The target was a DUF985 domain-containing protein from Sphingomonadales.

Target sequence: MFARHKAREHRQDGGQAMDESARAIVDRLGLAPHPEGGWYRETWRAPAEPGVRTAGTAIHFLLEAGQRSHWHRVDAAEIWLWHAGAPLTLSLADSAAGPVRTVRMGGDVLAGESPQAVVPAHAWQAAAPEGGWTLVSCVVAPGFDFAGFELAPPDWAPAAG

Starting minibinder: MKDLEELFERMFGMMLTQHFQKENSGKDYEIDDFSDEELEEIFELALKFFKKFLKKYKKYYLK

This is the structural model for those sequences.
């Protein structure tokens, strides 16, 4: 993939090299840079007739330590499913006016981490790993369409509640 | 995001993926899987969306 190779060769200004495990996962799963930040690959898209929006899509999504999925929204519900790595802070706001609420995602259910979370359609969402890389899947239903995707300006966030 | 070229490349990549996987769900593609005409059409569509994005957020990206 065009963008995948270019991103693989870059080091961020003042940044560190990608964690070896994160790099191996990116390479193994064939992940490419996402406009919101992080690395992704669409792994499933439900069959649909031409012109009909598909019932769902799924991606693998990886955030490196220090990376973020920047504030964005989609015109469909999105399910986050934590798989591996560090816990993830998922932030949500129903509108630009806030309030912002958070879900701590991870595999330690007995410690109160949620392995699954749903972002409602049109809600603002952002995510950041806590101290390391995080691997998740994201499912969008009805399926992801770029026309329904909105990425916020770099310094923008919903108002705090 | 600190590089507009990088952002456009990521948007273009997403549009290639979406276009390919509408009929090839879960499969990988190579750039050679697209005809020159398909690449040009997808590029122009990506550029259209990128211009719309920049117009909305001009003060953050085009100082």
């Amino acid at each position: 993939m065009f963008a995948r190779h270019k991103a693989r060769e870059h080091r961020q200004d003042g940044g560190q090299a990608m964690d070896e495990s994160a790099r191996a996962i990116v390479d193994r799963l064939g992940l490419a840079p996402h406009p919101e930040g992080g690395w992704y690959r669409e792994t499933w898209r439900a069959p649909a007739e031409p012109g009909v929006r598909t019932a769902g899509t799924a991606i693998h999504f990886l955030l490196e330590a220090g990376q973020r999925s920047h504030w964005h929204r989609v015109d469909a519900a999105e399910i986050w499913l934590w798989h591996a790595g560090a816990p993830l802070t998922l932030s949500l706001a129903d509108s630009a006016a806030g309030p912002v609420r958070t879900v701590r995602m991870g595999g330690d259910v007995l410690a109160g981490e949620s392995p699954q979370a749903v972002v409602p359609a049109h809600a603002w969402q952002a995510a950041a790993p806590e101290g390391g890389w995080t691997l998740v899947s994201c499912v969008v239903a009805p399926g992801f369409d770029f026309a329904g995707f909105e990425l916020a300006p770099p310094d923008w966030a919903p108002a705090a509640g | 995001m600190k590089d507009l070229e990088e952002l456009f490349e990521r948007m273009f990549g997403m549009m290639l993926t979406q276009h390919f996987q509408k009929e090839n769900s879960g499969k990988d593609y190579e750039i050679d899987d697209f005809s020159d005409e398909e690449l040009e059409e997808i590029f122009e569509l990506a550029l259209k969306f990128f211009k719309k994005f920049l117009k909305k957020y001009k003060k953050y990206y085009l100082k």

All structures and binding effects here are computed estimates that only experiments could confirm.

## Mutant 1: positions 10, 13 and 53

The binder carrying R10->N, G13->W and F53->Y was predicted to bind more tightly than the starting design, the first reference. Glycine had made no lasting contact, whereas W13 laid its broad ring against target F2 and R4, a plausible source of the gain. N10 kept target P33 and P35 but lost arginine's hydrogen bond to the target H34 backbone. Y53 only grazed target L151, which phenylalanine had packed against. The binder shifted, and this mutant became the reference.

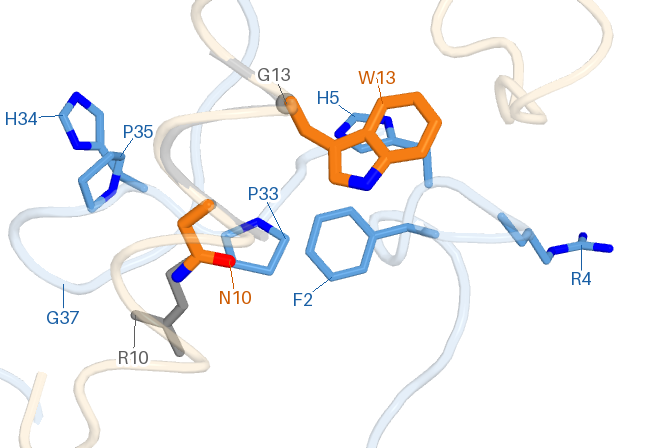
R10->N and G13->W near target F2, R4, P33, H34 and P35, with old side chains gray, new ones orange and target residues blue. Only one of the repeated predictions is pictured each time, with dashes for its possible hydrogen bonds; a bond that most other predictions lack is treated as absent in the text.

## Mutant 2: positions 3 and 13

For D3->L with W13->A, the computed verdict was detrimental. Alanine lost the tryptophan's contacts with target F2 and R4, while L3, replacing an unengaged aspartate, merely brushed target P154. The binder moved, and its F8 and E9 also left target F2. This suggested that bulk at position 13 helped hold the target's N-terminal helix. The reference was kept.

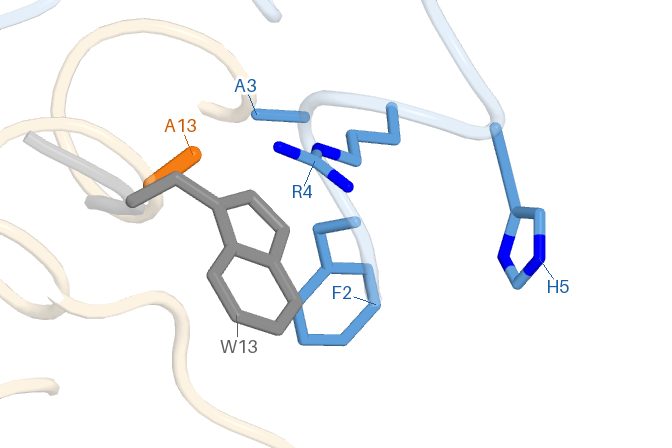
W13->A beside target F2, A3, R4 and H5.

## Mutant 3: positions 15 and 27

Predicted affinity after M15->H and K27->D stood far below that of the reference. Binder M15, in the first helix, had rested on target F146, while binder K27, in a strand, had no regular partner. The mutant could not be placed reliably, so its contacts were unknown. A polar histidine may have been a poor substitute for methionine against an aromatic ring.

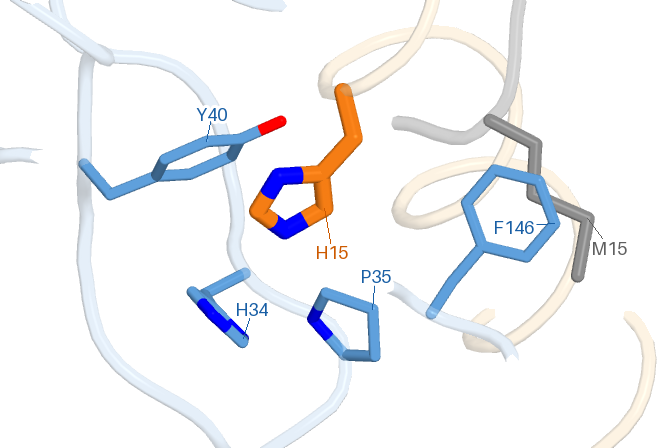
M15->H laid onto the reference pose, near target P35, Y40 and F146.

## Mutant 4: positions 10 and 43

With N10->R and F43->Y installed, the design was expected to be a superior binder. The restored arginine lay along target P33, H34 and P35 and regained its hydrogen bond to the H34 backbone. In the binder's second helix, position 43 moved from target M1 to F2 and A3 as the pose shifted. Either mutation could have supplied the gain, and both entered the new reference.

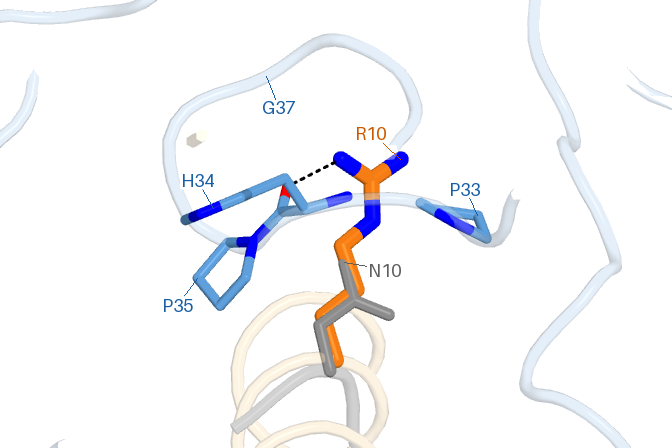
N10->R beside target P33, H34 and P35.

## Mutant 5: positions 14 and 53

Modelled affinity for M14->F with Y53->F was severely compromised. Binder M14 had nestled among target H34, P35, Y40, F144 and F146, whereas binder Y53 had only skimmed target L151 to P153. No dependable pose emerged. A rigid ring may have fitted that aromatic cluster less well than flexible methionine, although the lost tyrosine hydroxyl could also have mattered.

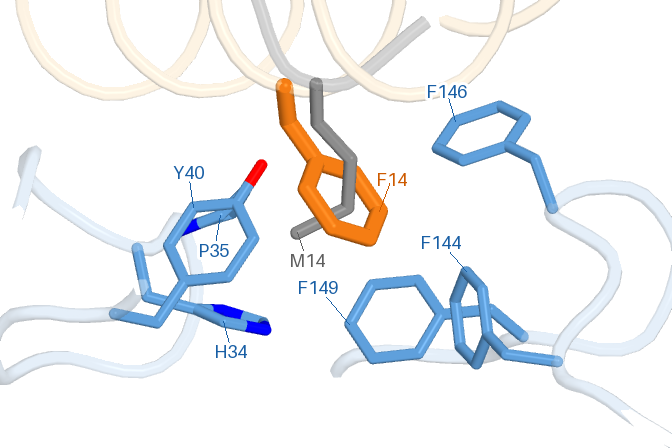
M14->F among target H34, P35, Y40, F144 and F146.

## Mutant 6: positions 9, 10 and 40

Applied together, E9->Y, R10->M and E40->M were predicted to be detrimental to binding. Y9 lay against target K6, A7 and H10 but gave up the salt bridge to K6. M10 covered the same target residues as arginine without the backbone hydrogen bond, and M40 reached target F2 where glutamate had brushed M1 and A3. The added packing apparently did not repay the lost polar interactions.

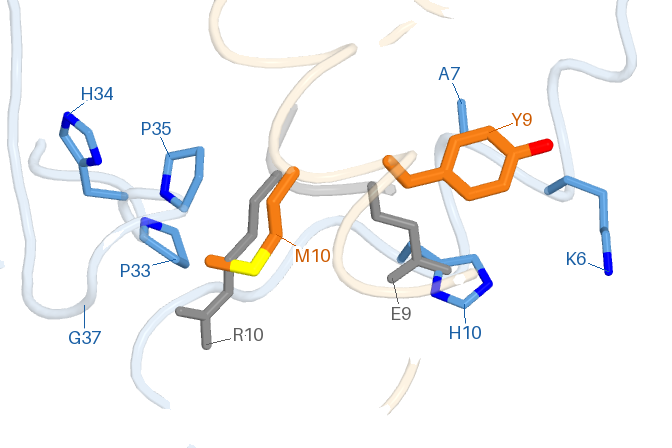
R10->M and E9->Y near target K6, A7, H10 and P33 to P35.

## Mutant 7: positions 18 and 56

The mutant with Q18->Y and K56->N was predicted to bind far less tightly than the reference. Binder Q18 had hydrogen-bonded to target D145 and the F146 backbone. Binder K56 had formed a salt bridge with target E150, despite lying near the target's positive R73. Disrupting these interactions could have been costly, but the mutant's placement was too uncertain to show what replaced them.

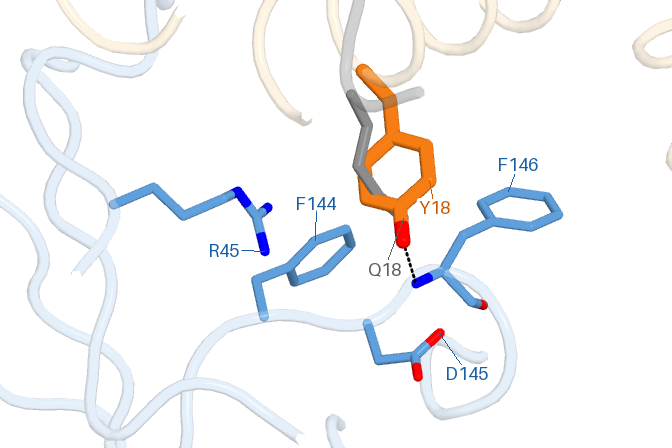
Q18->Y beside target R45, F144, D145 and F146.

## Mutant 8: positions 2 and 10

The computed verdict on K2->Y with R10->Y was strongly detrimental. Binder K2, in a loop, had touched target P154 and paired with D155; tyrosine lay on target P35 and L151 instead. Y10 hydrogen-bonded to target H34 but left P33 for Y40 and F146. The binder shifted and its M11 lost target P35, so the new rings may have gained contacts at their neighbours' expense.

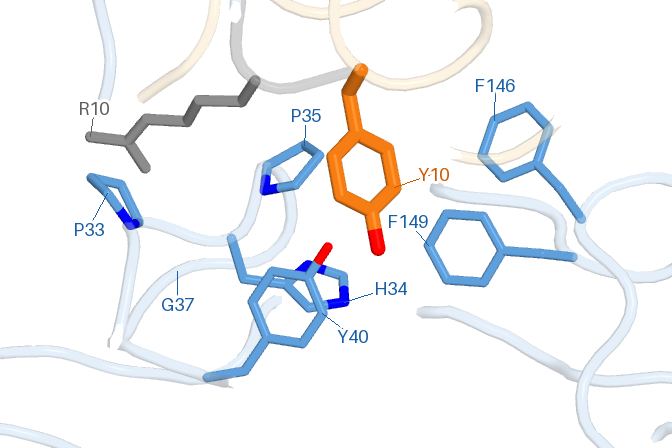
R10->Y near target P33, H34, P35, Y40 and F146.

## Mutant 9: positions 2 and 7

After K2->H and L7->T, predicted affinity fell far below the reference. H2 lost the salt bridge to target D155 and only grazed P35 and P154. T7 left target P35, where leucine had packed, and barely reached L151. Threonine is shorter, more polar and less suited to a helix than leucine, any of which might have contributed.

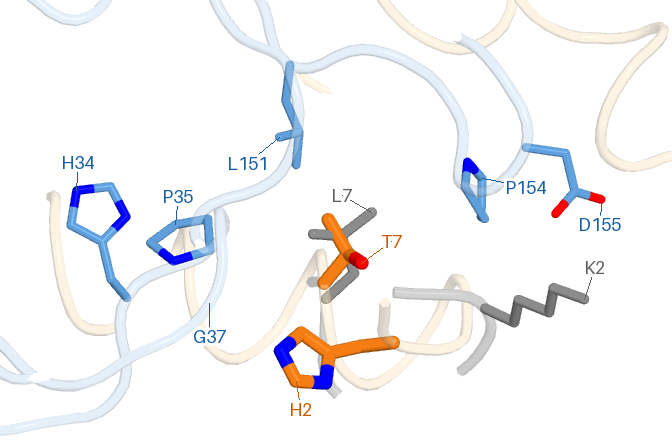
K2->H and L7->T near target P35, L151, P154 and D155.

## Mutant 10: positions 11, 43 and 53

With M11->Q, Y43->F and Y53->F installed, the design was expected to be an inferior binder. Q11 still met target P35 and F146, F43 still met target F2 and A3, and position 53 stayed marginal, so these contacts explained little. A polar amide on a hydrophobic patch was one possible cost. Another was that binder Q18 lost its hydrogen bond to the target F146 backbone.

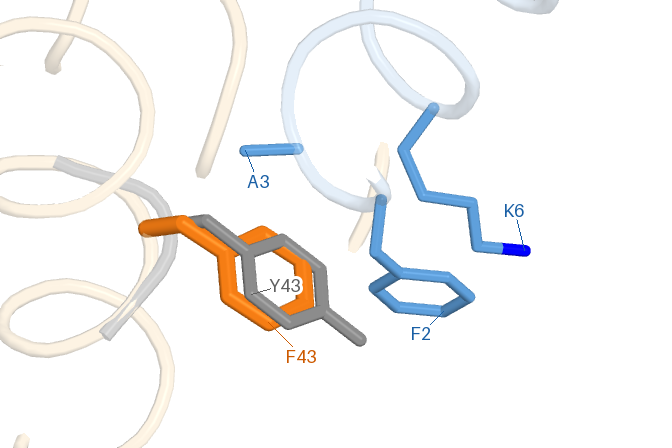
Y43->F beside target F2, A3 and K6.

## Mutant 11: positions 10, 28 and 40

Computed affinity for R10->L, D28->E and E40->D was compromised. L10 retained target P33 and P35, but its side chain could not hydrogen-bond to the H34 backbone. E28 lost aspartate's salt bridge to target R11 and its contact with R41, so conserving charge did not conserve the interaction. D40 gave up only faint contacts. The lost polar bonds seemed the likelier cause.

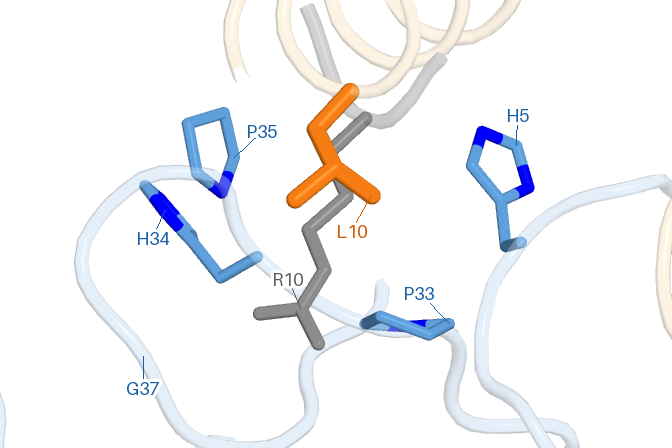
R10->L beside target P33, H34 and P35.

## Mutant 12: positions 5 and 18

Applied to the reference, E5->W and Q18->F were predicted to harm binding greatly. W5 only brushed target K6, with which glutamate had formed a salt bridge, and binder E9 lost its own bridge to that lysine. F18 packed among target Y40, E42, F144 and F146 but lacked glutamine's hydrogen bonds. Aromatic bulk again appeared to be a poor exchange for polar pairing.

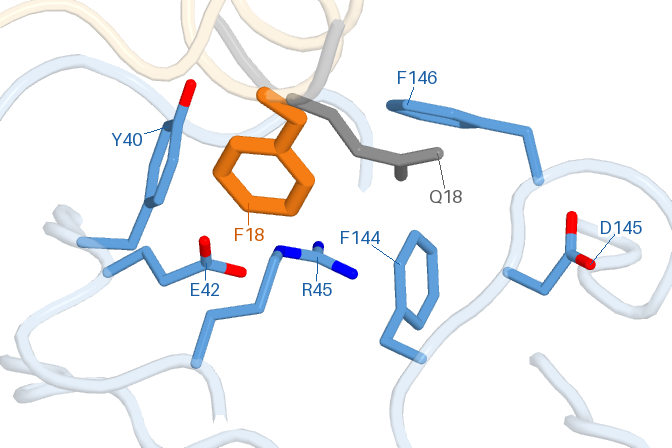
Q18->F among target Y40, E42, F144, D145 and F146.

## Mutant 13: positions 15, 18 and 43

The mutant combining M15->H, Q18->M and Y43->F was expected to bind much less tightly than the reference. H15 remained on target F146, though with a more polar surface. M18 traded glutamine's hydrogen bonds for packing around target Y40 and F144, and F43 disengaged from target F2 and A3. The shifted binder also lost its salt bridges to target K6, so no single cause stood out.

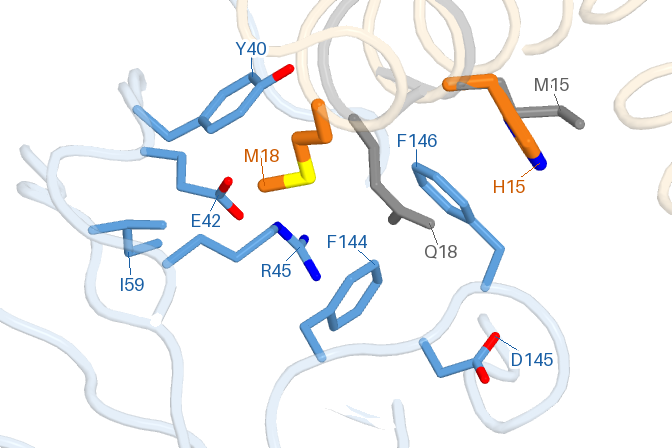
Q18->M and M15->H near target Y40, E42, F144, D145 and F146.

## Mutant 14: positions 7, 11 and 60

For L7->W, M11->Y and Y60->F, the modelled verdict was highly detrimental. Binder L7 and M11 had shared target P35, with M11 also on target F146, while binder Y60 had leaned on target P153 and W156. No trustworthy arrangement was found for the mutant. Crowding of the larger rings around target P35 was a reasonable guess.

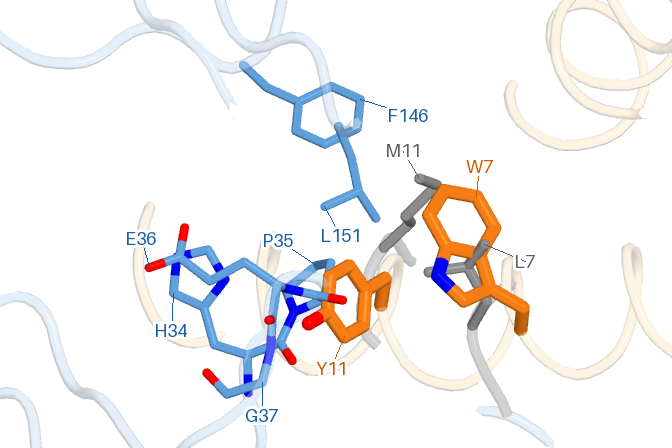
M11->Y and L7->W laid onto the reference pose, near target P35, F146 and L151.

## Mutant 15: positions 7, 9 and 22

Computed affinity after L7->V, E9->K and K22->H stood far below that of the reference. V7 no longer reached target P35, and H22 lost a light touch on target R45. K9 lay against target E9 and H10, but the charge reversal removed its salt bridge to target K6. Binder E5 also lost that lysine, and binder R10 lost its bond to the target H34 backbone, suggesting disruption along the first helix.

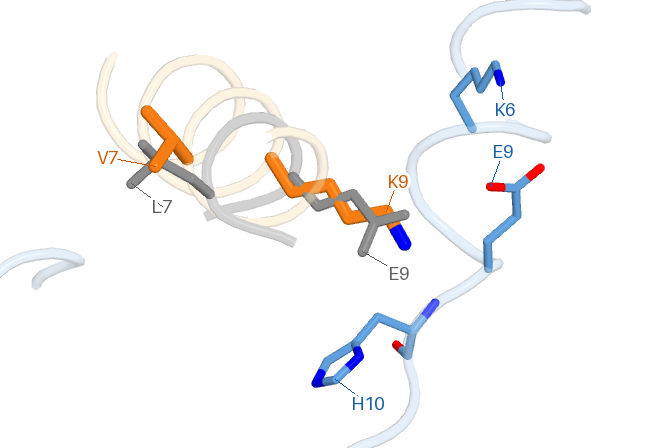
E9->K and L7->V, with the old binder laid onto the new pose and target K6, E9 and H10 drawn.

## Mutant 16: positions 2 and 31

Carrying K2->N and I31->Y, the design was predicted to be a poorer binder. Neither new loop residue held a lasting contact. Binder K2 had engaged target P154 and D155, while binder I31 had fitted against target R4, A7 and R8, its backbone hydrogen-bonded to R4. The pose shifted, perhaps because contacts near both ends of the target chain were released together.

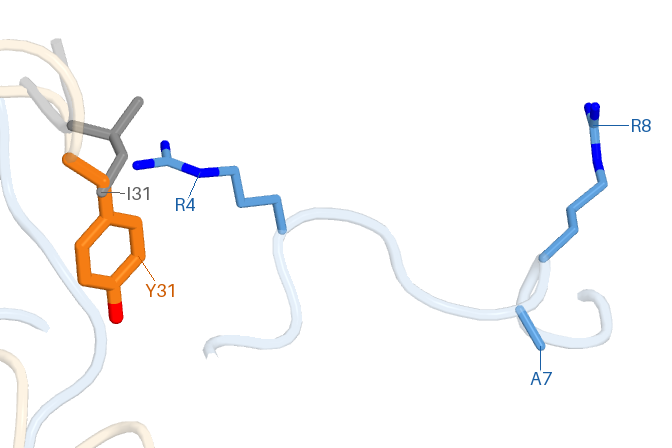
I31->Y beside target R4, A7 and R8.

## Mutant 17: positions 18 and 49

Predicted affinity for Q18->E with F49->Y was improved over the reference, still mutant 4. Y49 kept phenylalanine's contact with target F146 and added a hydrogen bond to the target F149 backbone. E18 preserved the bond to the target F146 backbone but lost the one to D145, now a nearby like charge. The tyrosine's new bond plausibly outweighed that repulsion, though neither mutation was tested alone. Both were carried forward.

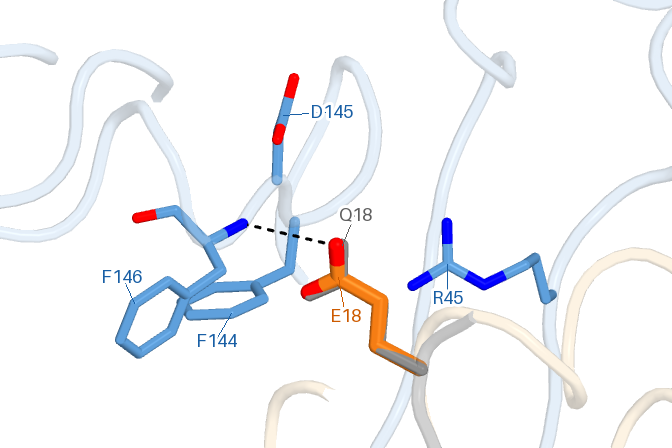
Q18->E beside target R45, F144, D145 and F146.

## Mutant 18: positions 14, 35 and 39

Together, M14->F, S35->T and L39->I were predicted to be very detrimental to binding. T35 still grazed target R4, and I39 still packed against it. F14 kept methionine's partners and added target F149, but binder K2, L7 and R10 lost their packing with target P154, P35 and P33, respectively. The ring may have displaced the start of the helix. The reference was kept.

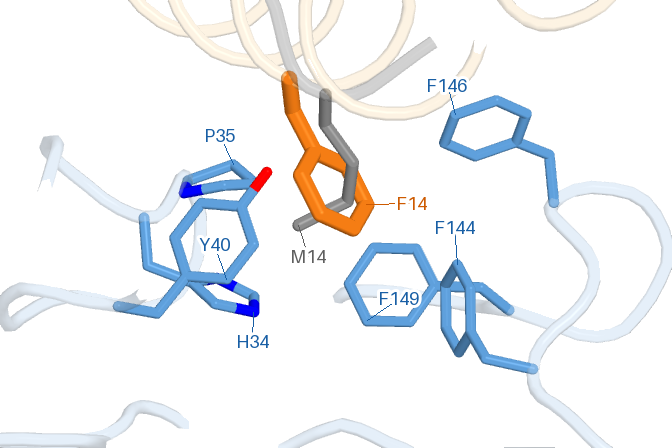
M14->F among target H34, P35, Y40, F144, F146 and F149.

## What the target wants from a binder

The best design was mutant 17, predicted to bind far better than the start. It carried G13->W, Q18->E, F43->Y, F49->Y and F53->Y.

Final sequence: MKDLEELFERMFWMMLTEHFQKENSGKDYEIDDFSDEELEEIYELALKYFKKYLKKYKKYYLK

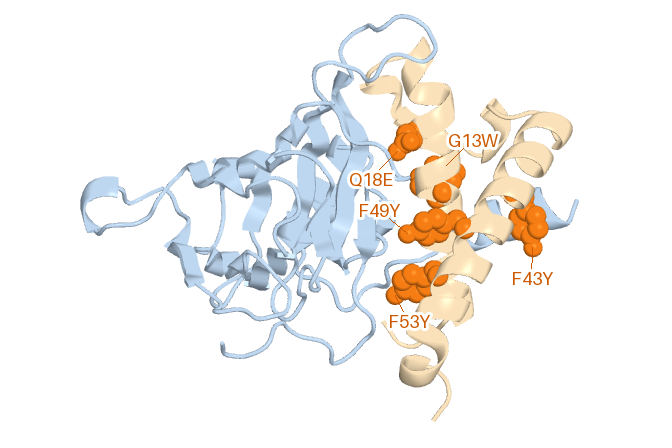
The final complex, with the target pale blue, the binder pale orange and side chains that differ from the start as orange spheres.

Because mutations always came in groups, preferences at single positions remained inferences. The predictions favored flexible hydrophobic side chains, binder L7, M11, M14 and M15, over the target patch formed by H34, P35, Y40, F144 and F146. Around that core they favored hydrogen bonds to the target backbone: arginine at binder position 10 to H34, glutamate or glutamine at 18 to F146, and tyrosines at 49 and 53 to F149 and L151.

Along the target's N-terminal helix, the predictions favored the packing of binder W13, I31 and Y43, with W13 finally resting on target H10, and acidic residues at binder positions 5 and 9 facing target K6. Near the target's C-terminus, they favored keeping binder K2 and K56, beside target P154 and E150.

They disfavored mutants with aromatic rings at binder positions 7, 11, 14 or 18, shorter side chains at 7, or polar ones at 11 or 15. They also repeatedly disfavored trading a salt bridge or backbone hydrogen bond for extra hydrophobic contact.